Student: Which surface of the target, a bacterial DUF4926 domain-containing protein, does this nanobody cover?

The target sequence is: MSYPKVYADFHNADLKGRLRLNCVGTMEDLSRLHIKLSDGQPLTLYSEELEVDGVVQYSDEESLWVALIDWDAIREVEEAVTYLHA

The starting nanobody is: QVQLQESGGGLVQAGGSLRLSCAASGNDTFPYAMGWYRQAPGKERELVASILGIRKTYYADSVKGRFTISRDNAKNTVYLQMNSLKPEDTAVYYCAATQDVHIRNPRLPESQFDYWGQGTQVTVSS

Tutor: The modelled site is mostly loops, with a little strand. Structures and binding outcomes alike are computational estimates, and none has been measured. Each trial mutates the template, the best nanobody so far, and numbering runs sequentially along each chain.

Student: The first trial is R55N in CDR2. The starting design has no reliable pose, so R55 has no assignable partner. What would you expect this to do to binding?

Tutor: Probably weaken it. The variant has no reliable pose either, so contacts cannot explain why. The start remains the template.

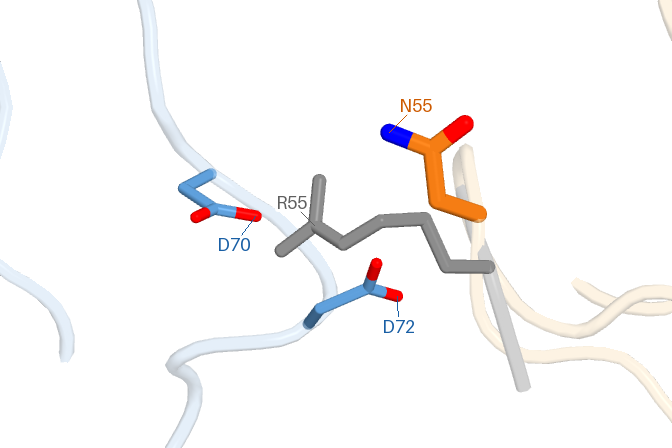
R55N near target D70 and D72, with the old side chain gray, the new one orange and target residues blue. In every panel, a dashed line is a polar contact in that particular model; the description keeps to bonds found in a majority of the models.

Student: L52R+H102R changes CDR2 and CDR3, again with no known contacts. Should this variant bind worse than the template?

Tutor: No, it is predicted to bind better, and becomes the template. A pose emerges in which R102 forms salt bridges with target E48 and E49 and packs against L50, while R52 grazes target D72. Positive charge plausibly suits these acidic residues, though neither mutation is isolated.

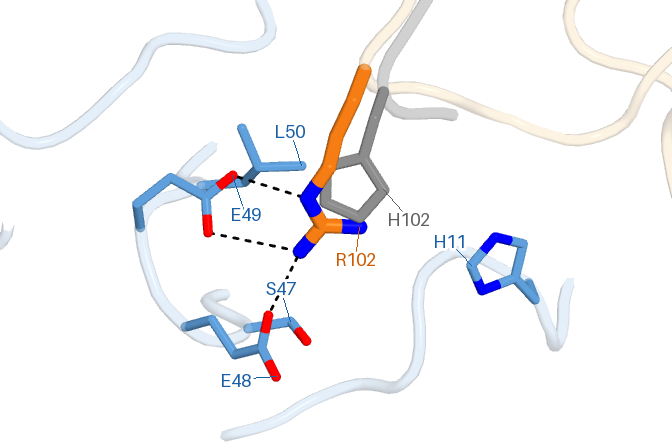
H102R with target H11, S47, E48, E49 and L50.

Student: V101 in CDR3 rests against target F10 and W71. Is binding worse or better with V101S?

Tutor: Far worse, by prediction, and the pose becomes uncertain. Small, polar serine is probably a poor substitute for valine against two aromatic rings.

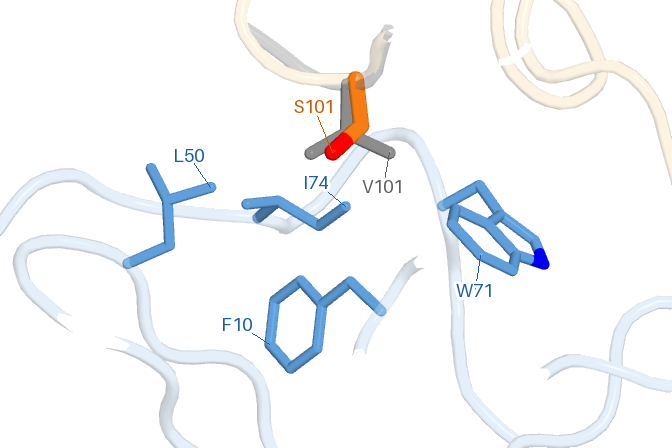
V101S laid onto the earlier design's pose, with target F10, L50, W71 and I74.

Student: P31 in CDR1 has no consistent target contact. What is the impact of P31I?

Tutor: Predicted binding strength increases, so P31I joins the template. I31 has no consistent contact either, but binder R102 gains a hydrogen bond to the backbone of target S47. The effect seems indirect, perhaps because removing proline lets the loops settle differently.

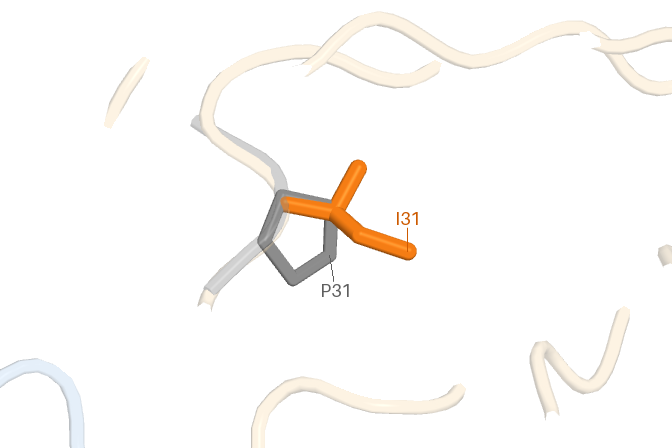
P31I, with no target residue close enough to draw.

Student: I54 in CDR2 packs against target W71, and its backbone hydrogen-bonds to D72. True or false: with I54V, the nanobody binds less well.

Tutor: False; it should bind about as well, and the template stands. V54 keeps the backbone bond but loses the W71 packing, while binder R55 now leans on target D72. Those changes may offset each other.

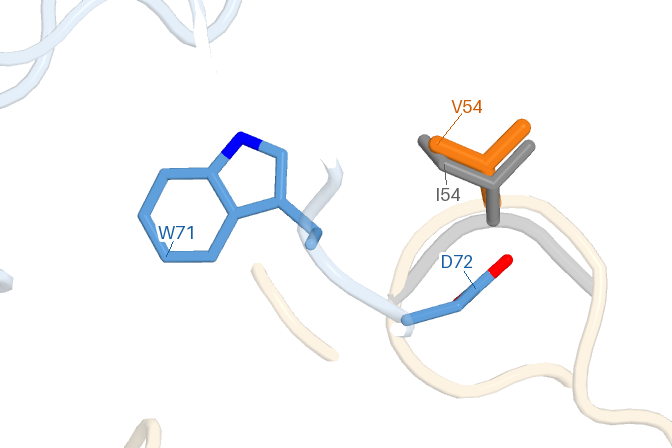
I54V beside target W71 and D72.

Student: Y32 in CDR1 lies against target W71, and R102 engages target S47, E48, E49 and L50. Does Y32F+R102P enhance binding?

Tutor: No, predicted binding is diminished. F32 still meets W71, but P102 retains only the L50 packing. Losing the salt bridges and hydrogen bond is the likelier cause, although the missing tyrosine hydroxyl could contribute.

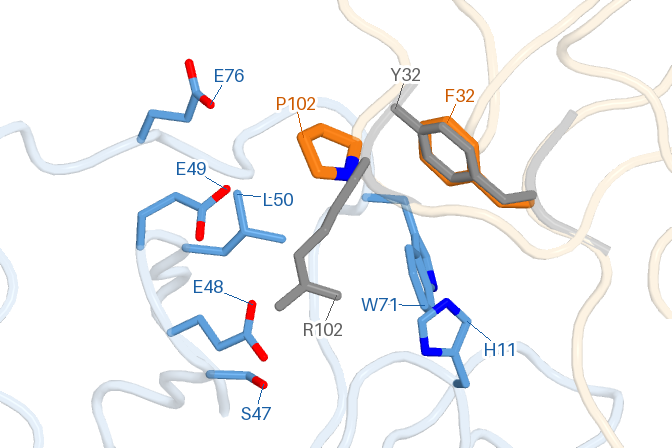
Y32F+R102P with target H11, S47, E48, E49, L50, W71 and E76.

Student: T29 in CDR1 brushes target H11, A13, D14, L15 and R20, while I54 contacts target W71 and D72. What would you expect from T29Y+I54Y?

Tutor: Probably much stronger binding, and this becomes the template. Both tyrosines keep their predecessors' contacts, while binder Q99 now packs against target H11 and hydrogen-bonds to its backbone. The larger rings may seat the nanobody more snugly, but this trial cannot divide the credit.

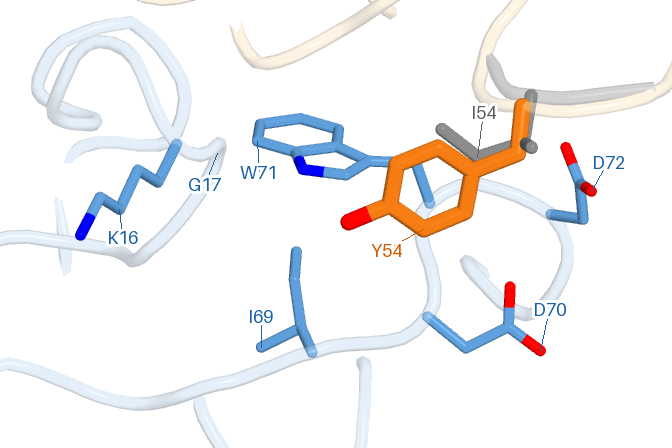
I54Y with target K16, G17, I69, D70, W71 and D72.

Student: Y29 skims that same target loop, and R102 pairs with target E48 and E49. Should Y29T+R102H, which restores two starting residues, bind worse than the template?

Tutor: Yes, far worse in the prediction. T29 keeps the light contacts. H102 still packs against L50, but trades the salt bridges for hydrogen bonds and loses the S47 bond. Binder Q99 also releases target H11. Mostly neutral histidine probably suits the glutamates less, though either reversion could matter.

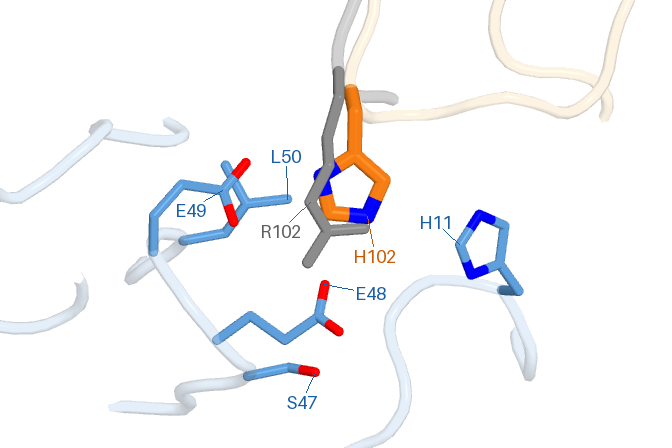
R102H with target H11, S47, E48, E49 and L50.

Student: N27 in CDR1 only grazes target L15, and V101 sits against target F10 and W71. Is binding worse or better with N27I+V101R?

Tutor: It is computed to be far worse. I27 still grazes L15. R101 keeps valine's partners, adds packing with target H11 and L50, and hydrogen-bonds to H11, but binder R102 loses L50. The long, charged side chain may crowd its neighbour, or N27I may be responsible.

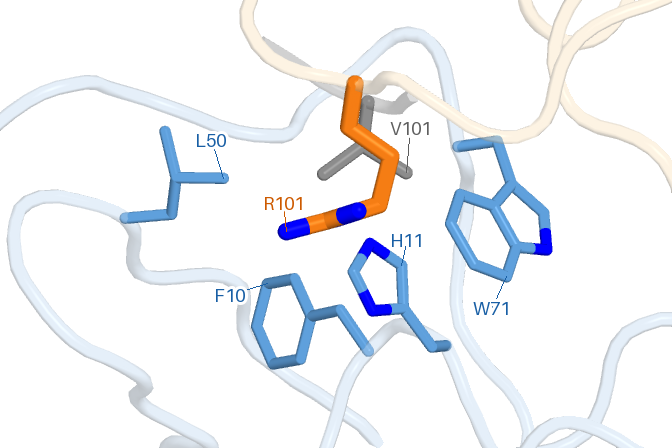
V101R among target F10, H11, L50 and W71.

Student: R104 in CDR3 forms a salt bridge with target E76, and N27 lightly meets target L15. What is the impact of N27P+R104H?

Tutor: Modelled binding strength decreases. P27 keeps the light touch, while H104 merely packs against E76. The lost charge pairing is a plausible cause, but proline could also constrain CDR1.

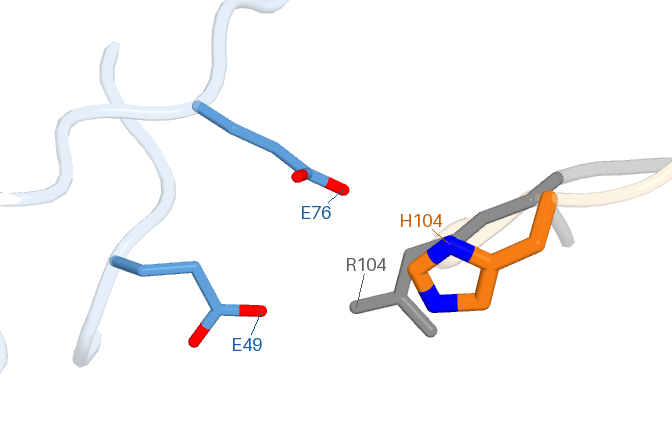
R104H near target E49 and E76.

Student: Y54 packs against target W71, with a backbone hydrogen bond to D72. True or false: with Y54L, the nanobody binds less well.

Tutor: True, according to the prediction. L54 keeps both contacts, so the difference may lie in their quality, with a flat ring fitting beside tryptophan better than a branched chain. This single mutation supports tyrosine's own value here.

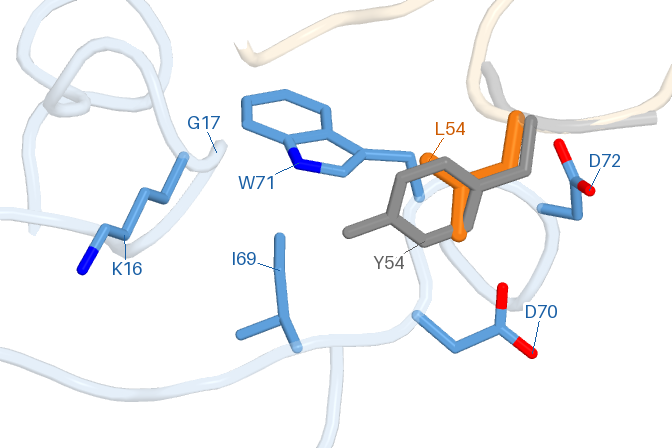
Y54L with target K16, G17, I69, D70, W71 and D72.

Student: G53 in CDR2 makes glancing contact with target W71 and D72. Does G53Y enhance binding?

Tutor: No, predicted binding is greatly diminished, and no dependable pose remains. There may be no room for a ring so close to the target.

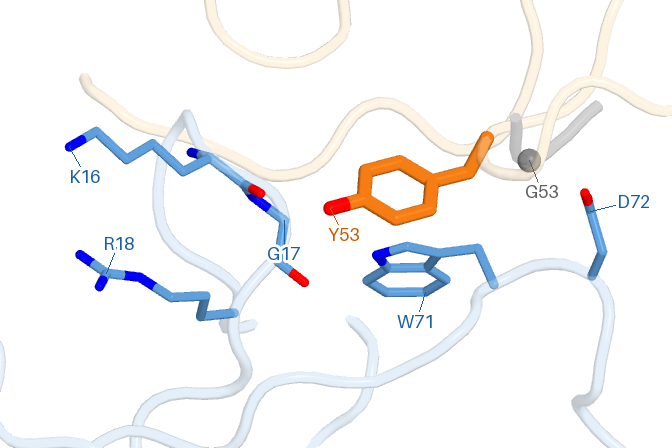
G53Y laid onto the earlier design's pose, with target K16, G17, R18, W71 and D72.

Student: What would you expect from G53P, at that same glycine beside target W71 and D72?

Tutor: Probably much weaker binding, again without a settled pose. Proline is smaller than tyrosine but restricts the backbone, and this loop may need a conformation that glycine allows.

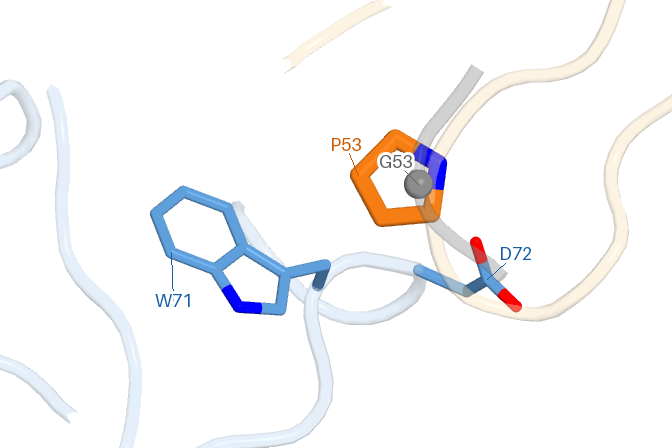
G53P laid onto the earlier design's pose, beside target W71 and D72.

Student: Y29 brushes target H11, A13, D14, L15 and R20, and R102 engages target S47 through L50. Should Y29V+R102K bind worse than the template?

Tutor: Yes, it is expected to bind far worse. K102 keeps both salt bridges but loses S47 and L50, and V29 no longer reaches D14. Binder F30 loses its backbone bond to target D14, and Q99 lets go of target H11. Charge at 102 is apparently not enough: arginine's broad tip, tyrosine's bulk or both may be needed.

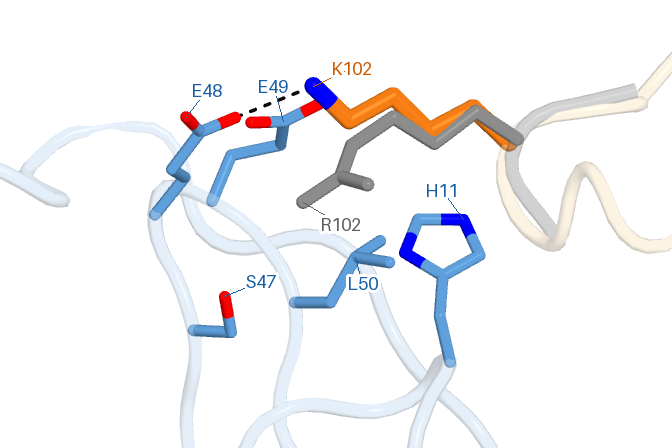
R102K with target H11, S47, E48, E49 and L50.

Student: R52 just reaches target D72, and Y29 has those light loop contacts. Is binding worse or better with Y29K+R52N?

Tutor: Far worse in the model, with no trustworthy pose. Lysine may be unwelcome near target R20, and asparagine removes a positive charge near D72, but the two effects cannot be separated.

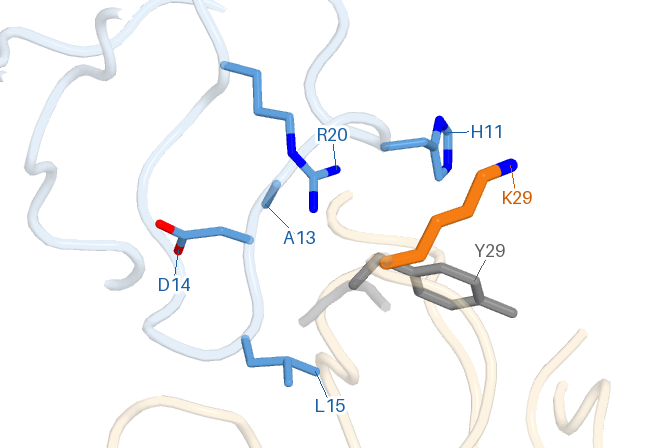
Y29K with target H11, A13, D14, L15 and R20.

Student: Back at G53, which skims target W71 and D72, what is the impact of G53L?

Tutor: Predicted binding strength falls sharply, and the pose is again unresolved. Aromatic, cyclic and branched replacements fare alike, suggesting that this position needs glycine's small size or backbone freedom.

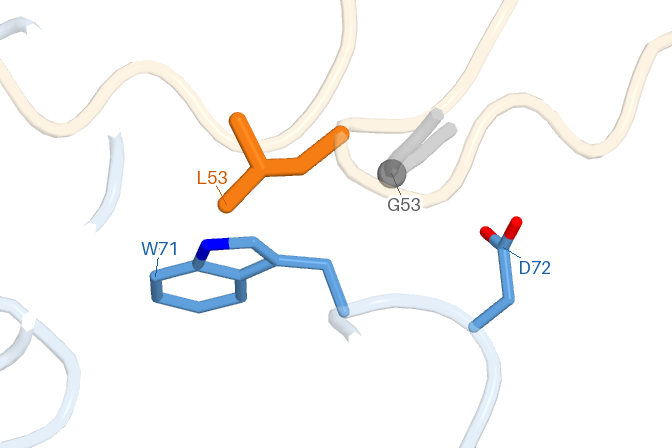
G53L laid onto the earlier design's pose, beside target W71 and D72.

Student: N27 makes only slight contact with target L15. True or false: with N27F, the nanobody binds less well.

Tutor: True; it is predicted to bind far less well. F27 grazes L15 just as asparagine does, so the contacts do not explain the drop. Asparagine may help shape CDR1, which would also mean that the earlier losses with N27I and N27P need not come from their partner mutations.

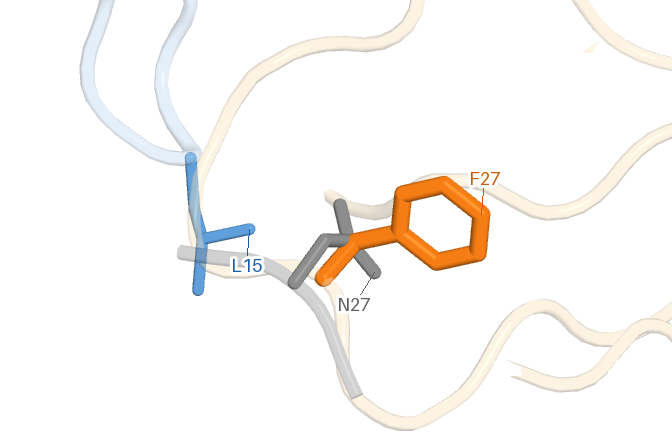
N27F beside target L15.

Student: Which design is best overall?

Tutor: The one carrying T29Y+P31I+L52R+I54Y+H102R. It is predicted to bind far better than the start, with moderate confidence in its interface.

Its sequence is: QVQLQESGGGLVQAGGSLRLSCAASGNDYFIYAMGWYRQAPGKERELVASIRGYRKTYYADSVKGRFTISRDNAKNTVYLQMNSLKPEDTAVYYCAATQDVRIRNPRLPESQFDYWGQGTQVTVSS

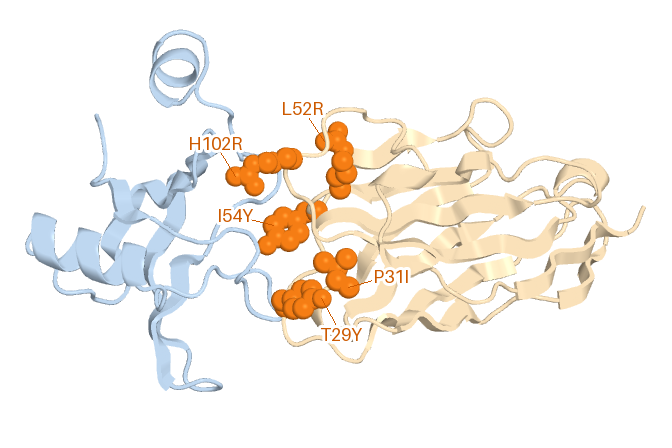
The whole final complex, with the target pale blue, the binder pale orange and side chains that differ from the start as orange spheres.

Student: What does this target want from a binder?

Tutor: The predictions favor nonpolar cover for target W71, supplied by binder F30, Y32, Y54 and V101, with that valine also meeting target F10. Tyrosine does better than leucine at 54.

They also favor arginines facing the target's acidic residues: binder R102 at E48 and E49, R104 at E76, and R55 at D72. R102 additionally reaches target S47 and L50, a combination that no replacement reproduces.

Hydrogen bonds complete the modelled interface. The backbone of binder F30 pairs with target A13 and D14, that of D28 with target R20, and binder Q99 bonds to the backbone of target H11.

Some binder residues with little or no contact appear to matter too, so the predictions favor keeping N27, I31, G53 and, on evidence from paired mutations only, Y29 and R52. They argue against serine at 101, nonpolar replacements at 27, bulk or rigidity at 53, and giving up the arginines that face the acidic residues.